The target was a bacterial BrnT family toxin.

Target sequence: MANAVFADSAFTHGYREEDFYELLAGRYLKDRSRRGFEAVYELLGRNFAGDYLHIVYRVLPDARVRVFHMARMTDTQKRLYQKRLQR

Starting nanobody, numbered sequentially along the chain: QVQLVETGGGLVQPGGSLRLSCTASGFTFSKNAMRWVRQAPGKGLEWLSGIIGRPGYTTYADSVKGRFTISRDNAKNTLYLQMNSLQPDDTAVYFCAAIINPGDLTGGWSGSREYWGQGTQVTVSS

Folding the sequences together gives this model.
């Protein structure tokens, strides 16, 4: 994963930069969507403490990742994650 | 094709040290997360340590924190686990694993891919 920067909004639900990197070190689901004229990426995964996280980022013109949301999965997201990764 | 090969296991006395190596091929080593996991006899898999994208970010399970050190050498495509102060309950088969990004896909969720080595046996006994 490219270098990441974190918007202030990424931290509003009590998660930290470490949670982003911990999610990427395990099995995760990734989805790409378009929001206006930029690609937005969503991640569903777990940190090392076992929390079920939903993370949202976009790719900047200079190829850095800008993370702007890190929060607990909704129940729907958790069901999807468990079904697809068979956990 | 992705290959991970662990080496460096063996028999060691309590209090001893071992360094495990995991040589990787078939993917971009420096860009993917790597981790160490072990399985003791008759037990499930236990995650031990991980290292990701930035060379300085590492993390450890409480059971090994302070005794084990994960590192990697991107020039040699090799992941390491330095294990110190080994005790009999560290006896296990040790695996390395790679987590590979699924790439950019439009219109659906894609899972990262997880690849494992065959493991190397570590036995701690007097």
């Amino acid at each position: 994963m490219a270098n990441a920067v974190f918007a202030d909004s990424a931290f509003t639900h009590g998660y930290r930069e470490e949670d982003f990197y911990e999610l990427l070190a395990g099995r995760y689901l990734k989805d790409r969507s378009r929001r206006g004229f930029e690609a937005v990426y969503e991640l569903l995964g777990r940190n090392f403490a076992g929390d079920y996280l939903h993370i949202v980022y976009r790719v900047l013109p200079d190829a850095r990742v800008r993370v702007f949301h890190m929060a607990r999965m909704t129940d729907t997201q958790k069901r999807l994650y468990q079904k697809r990764l068979q956990r | 094709q992705v290959q991970l090969v662990e080496t460096g296991g063996g028999l060691v006395q309590p209090g001893g040290s071992l360094r495990l190596s995991c040589t990787a091929s078939g993917f971009t080593f420096s860009k993917n997360a790597m981790r160490w996991v072990r399985q003791a006899p008759g037990k499930g898999l236990e995650w031990l340590s991980g290292i990701i994208g930035r060379p300085g970010y590492t993390t450890y399970a409480d059971s090994v924190k302070g005794r084990f050190t994960i590192s990697r050498d991107n020039a040699k495509n090799t992941l390491y686990l330095q294990m110190n102060s080994l005790q009999p309950d560290d006896t296990a088969v040790y695996f390395c694993a790679a987590i590979i990004n699924p790439g950019d896909l439009t219109g659906g969720w894609s899972g990262s891919r997880e690849y494992w080595g065959q493991g190397t046996q570590v036995t701690v006994s007097s």

All structures and binding effects described here were computed, not measured.

## Design 1

Swapping binder I to V at position 99 and D to G at position 104 was predicted to weaken binding relative to the starting baseline. I99 had rested against target G26 and Y28, while D104 had formed a salt bridge to target K30 and a hydrogen bond to Y41. No reliable pose emerged, so either shortened side chain could have been responsible.

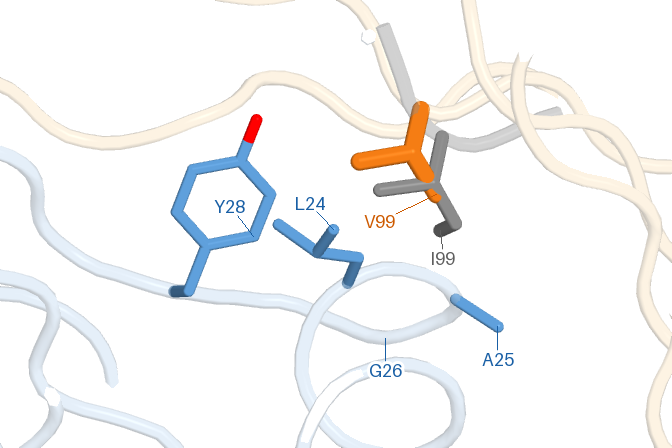
I to V at position 99 (old side chain gray, new orange) near target A25, G26 and Y28 (blue). Throughout, dashed lines are the polar contacts of just the one model drawn; the text goes by what most predictions agree on, which may be fewer bonds.

## Design 2

With Y to H at position 57, D to E at position 104 and E to Y at position 114, predicted affinity fell. Binder Y57 had covered target helix residues E18, Y21 and E22, D104 had engaged target K30 and Y41, and E114 had lain against target R27. The variant's own contacts were uncertain.

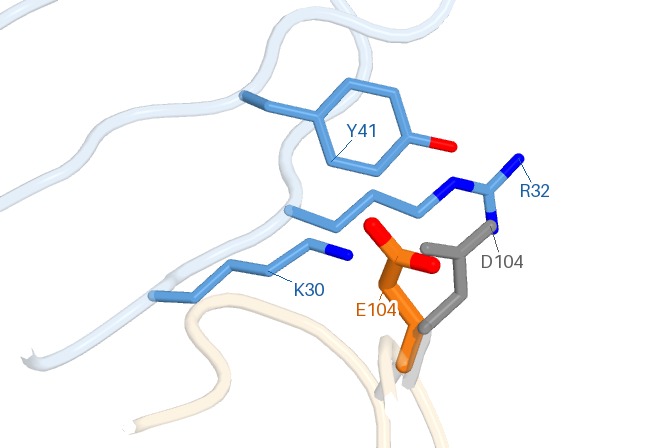
D to E at position 104, overlaid on the baseline pose, near target K30, R32 and Y41.

## Design 3

Y to R at position 57, T to H at position 59 and P to Q at position 102 were expected to hurt badly. The original residues had all touched target aromatic rings: Y21, F48 and Y28, respectively. That packing may have been disrupted, though the variant could not be placed reliably.

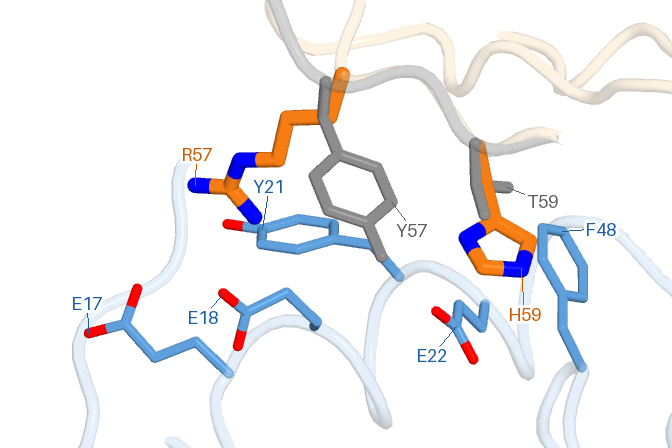
Y to R at position 57 and T to H at position 59, overlaid on the baseline pose, near target E18, Y21, E22 and F48.

## Design 4

After N to S at position 101 and S to A at position 112, computed binding went down sharply. Binder N101 had hydrogen-bonded to target K30, and S112 to the backbone of target Y28. Alanine lacks the hydroxyl for the latter bond, a plausible cost, but no dependable pose was available to check.

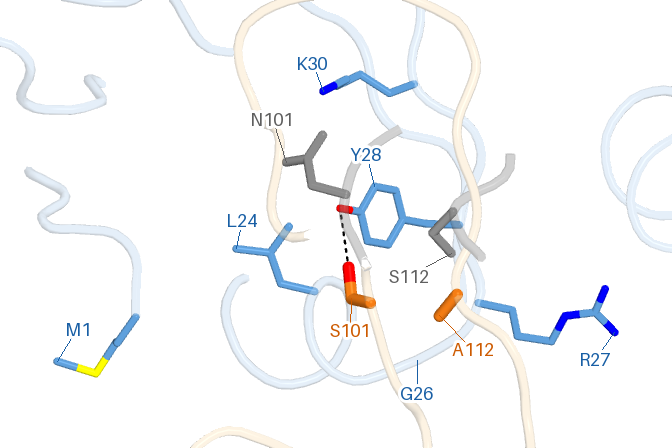
N to S at position 101 and S to A at position 112 near target Y28 and K30.

## Design 5

I to Y at position 52 and G to R at position 107 left predicted affinity about level, and neither was kept. Binder Y52 retained contact with target Y21 and A25 and also reached F48, while R107 found no steady partner. The extra packing brought no evident net benefit.

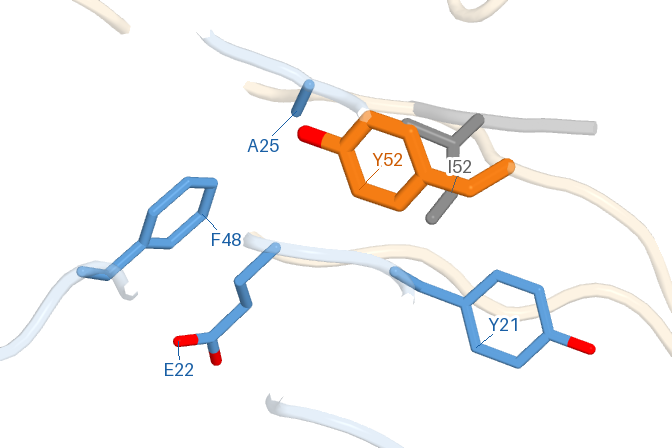
I to Y at position 52 near target Y21, A25 and F48.

## Design 6

S to I at position 112 and E to Q at position 114 were predicted to weaken binding greatly. Binder S112 had held target Y28 through both backbone and side-chain hydrogen bonds. Although the new pose was uncertain, bulky isoleucine may have disturbed this close pairing, while glutamine removed a negative charge beside target R27.

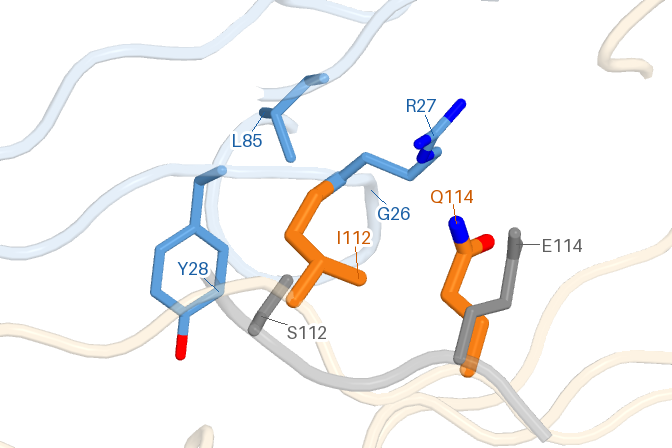
S to I at position 112 and E to Q at position 114 near target R27 and Y28.

## Design 7

With I to S at position 52 and N to D at position 101, predicted affinity rose, giving a new baseline. Binder D101 formed a salt bridge with target K30, replacing a hydrogen bond, and also hydrogen-bonded to target Y28. The smaller S52 kept target Y21 but lost A25, whose backbone gained a hydrogen bond from binder R35. The charge pairing plausibly helped, though neither swap was tested alone.

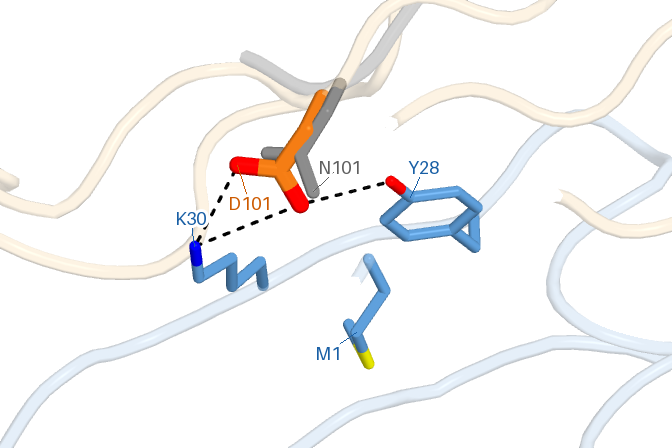
N to D at position 101 near target Y28 and K30.

## Design 8

D to G at position 104 and S to G at position 112 sent computed binding down steeply, leaving no trustworthy pose. The swaps removed side chains that had bonded to target K30, Y41 and the Y28 backbone. The glycines may also have loosened the binder's CDR3 loop.

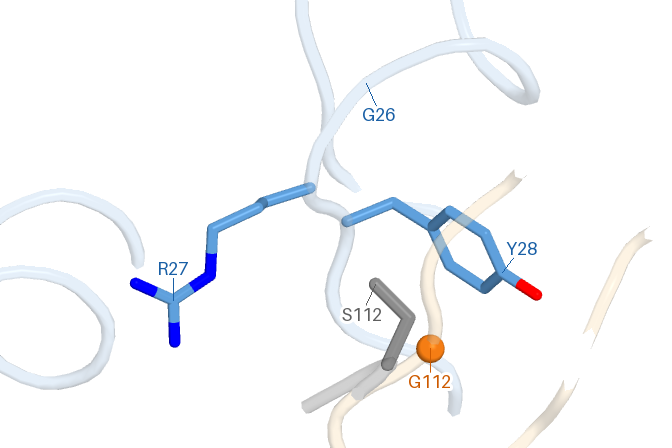
S to G at position 112 near target G26, R27 and Y28.

## Design 9

P to Y at position 55 and D to E at position 104 were expected to make little difference, and the baseline stayed. Binder E104 lost aspartate's bonds to target K30 and Y41, and binder G103 also released K30. New packing may have compensated: binder Y55 met target N3, and binder L105 settled against target K30, D31 and R32.

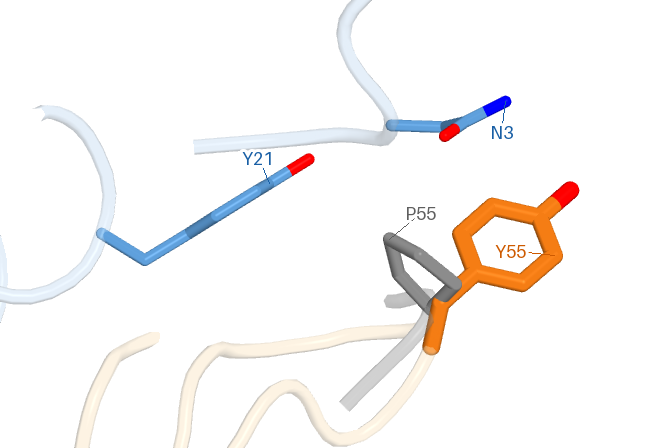
P to Y at position 55 near target N3 and Y21.

## Design 10

Computed binding held steady after T to V at position 59 and G to F at position 111, so neither was retained. Binder V59 added target E18 and Y21 to its contacts, and F111 spread across target R27, Y28, L29, R84 and L85. Binder A33 lost target A25, but the contacts did not clearly explain the lack of gain.

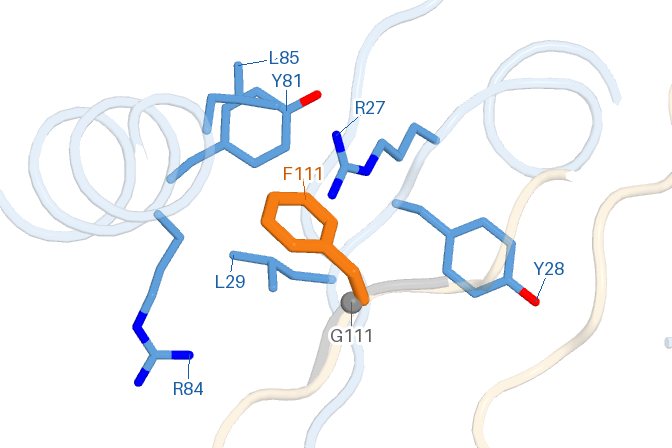
G to F at position 111 near target R27, L29, R84 and L85.

## Design 11

G to S at position 107 and G to E at position 111 were predicted to strengthen binding and entered the baseline. Where glycine had hardly touched the target, binder E111 lay against target L29 and L85 and formed a salt bridge with R84. S107 only grazed target R35, making glutamate the likelier contributor. The gain came despite binder R35 and I99 losing target A25.

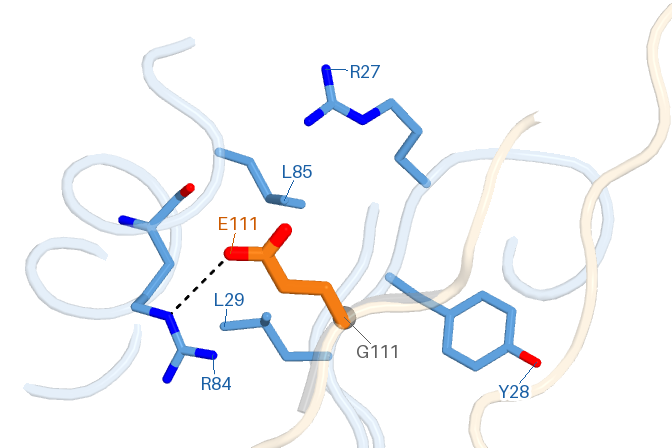
G to E at position 111 near target R27, L29, R84 and L85.

## Design 12

T to I at position 106, S to W at position 107 and W to Y at position 109 lowered predicted affinity. Binder Y109 kept tryptophan's contacts with target L29, K30, D31, L44, L80 and R84 but lost E42 and L43, suggesting that the smaller ring filled the site less well. W107 reached target R34 and I106 brushed target R32, so these swaps may also have mattered.

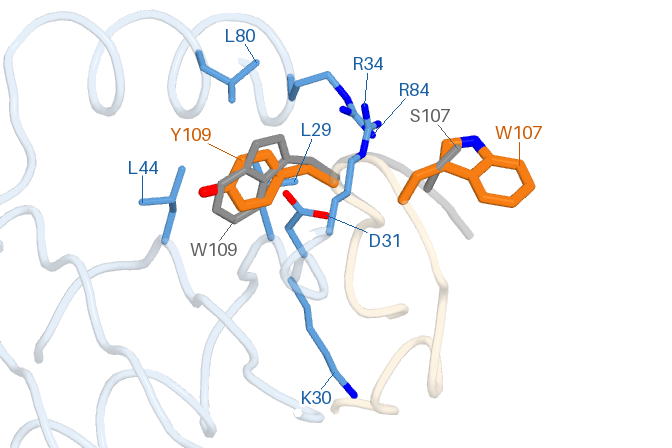
W to Y at position 109 and S to W at position 107 near target L29, R34, L44 and L80.

## Design 13

D to S at position 101 and E to G at position 111 were expected to hurt severely. The swaps removed the acids that had paired with target K30 and R84. Losing both salt bridges was a likely cause, although the new arrangement could not be resolved.

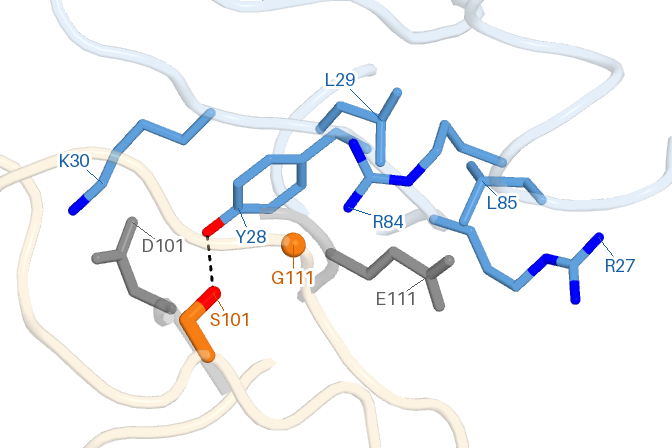
D to S at position 101 and E to G at position 111 near target Y28, K30 and R84.

## Design 14

Following K to I at position 31 and E to Y at position 111, computed binding went down. Binder I31 still contacted target M1, now backbone to backbone. Y111 preserved the packing against target L29 and L85 but lost the R84 salt bridge. Together with design 10, this suggested that charge mattered more than bulk at position 111.

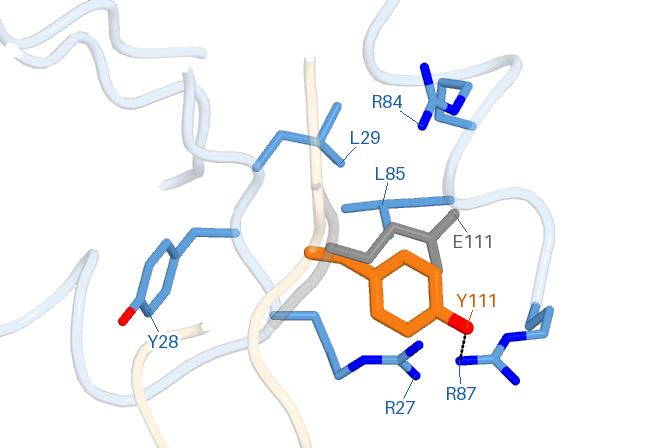
E to Y at position 111 near target L29, R84 and L85.

## Design 15

D to T at position 104 and T to Y at position 106 were predicted to weaken binding. In this baseline, binder D104 had paired with target R32 and hydrogen-bonded to Y41. T104 merely leaned on Y41, Y106 made no lasting contact, and some packing against target Y21 and A25 disappeared. Design 9 had tolerated losing D104's bonds, perhaps because new packing offset the loss there.

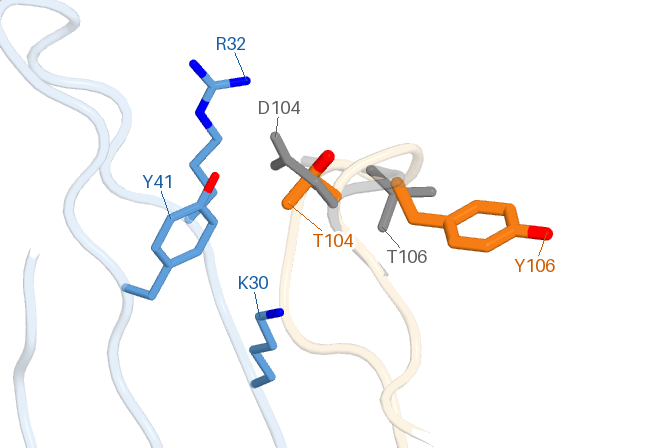
D to T at position 104 and T to Y at position 106 near target K30, R32 and Y41.

## Design 16

D to E at position 101 and T to D at position 106 left predicted affinity essentially unchanged and were not adopted. Binder E101 kept the salt bridge to target K30 but not the hydrogen bond to Y28, and D106 had no stable partner. Negative charge therefore appeared to be the main requirement at position 101.

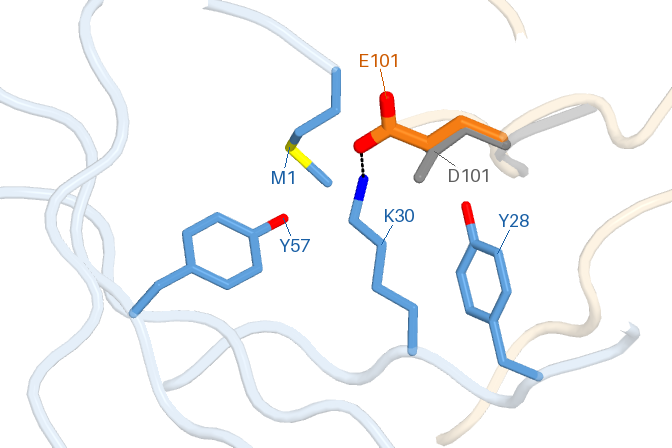
D to E at position 101 near target M1, Y28 and K30.

## Design 17

With D to A at position 101, T to S at position 106 and E to G at position 111, predicted affinity fell sharply. The salt bridges to target K30 and R84 vanished, and S106 held no contact. The pose also shifted, costing binder G103 its bond to target K30 and D104 its hold on target Y41. As in design 13, the two acids seemed to anchor the loop.

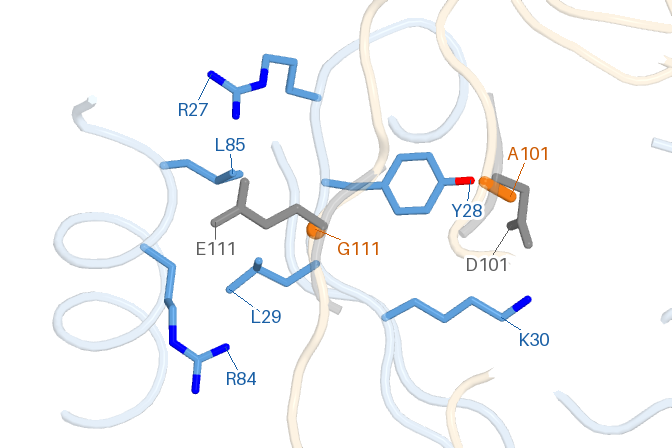
D to A at position 101 and E to G at position 111 near target Y28, K30 and R84.

## Design 18

G to V at position 50, P to G at position 55 and L to Y at position 105 were expected to help and were kept. Binder V50 nestled against target A25 and F48, which glycine had not engaged, and binder R35 and I99 regained A25. G55 gave up target Y21, and Y105 only skimmed target R32. Filling the hydrophobic gap at position 50 was the likeliest benefit, though it was not isolated.

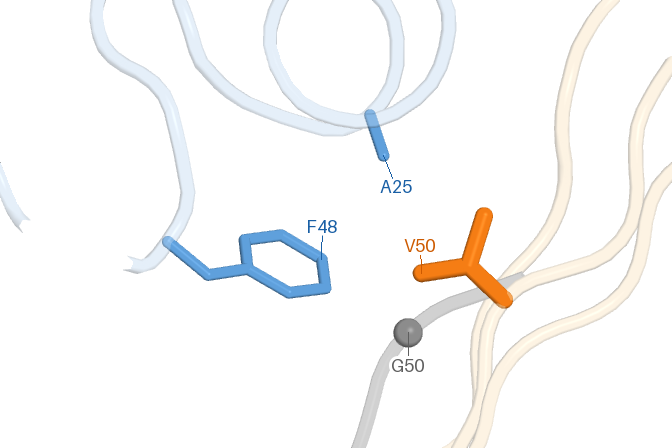
G to V at position 50 near target A25 and F48.

## Final design and target preferences

Design 18 was the best overall, combining its swaps with those of designs 7 and 11. Its interface was modelled confidently, and its predicted binding was far better than that of the starting nanobody.

Final sequence: QVQLVETGGGLVQPGGSLRLSCTASGFTFSKNAMRWVRQAPGKGLEWLSVISGRGGYTTYADSVKGRFTISRDNAKNTLYLQMNSLQPDDTAVYFCAAIIDPGDYTSGWSESREYWGQGTQVTVSS

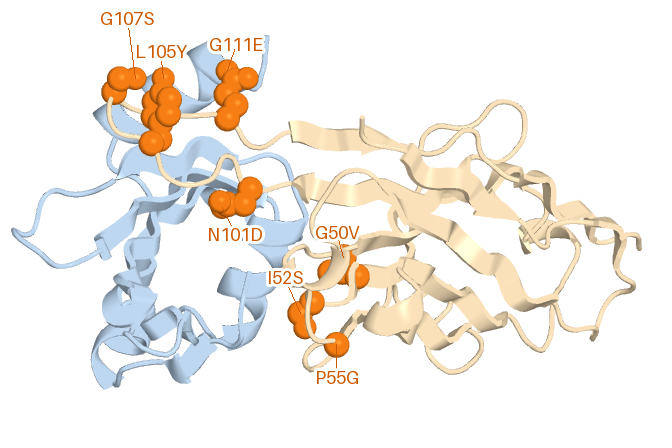
The final complex, with the target pale blue, the binder pale orange and side chains that differ from the start as orange spheres.

The predictions favored a CDR3 that paired along the target's Y28 to K30 strand through binder S110 and S112, with a large aromatic, W109, against target L29, L44 and L80. They also favored acids facing this basic surface: D or E at position 101 for target K30, and E at position 111 for target R84 or, in the final model, R27. D104 was the safest choice beside target Y41. Nearby, binder W47, V50, Y57 and I99 supplied hydrophobic or aromatic packing over target Y21, A25 and F48.

The predictions argued most strongly against replacing S112, removing the acids at 101 and 111 together, or putting polar residues at 57, 59 and 102 at once, although every such design carried several swaps. Designs that added aromatic bulk at binder positions 52, 55, 107 or 111 gave no predicted gain.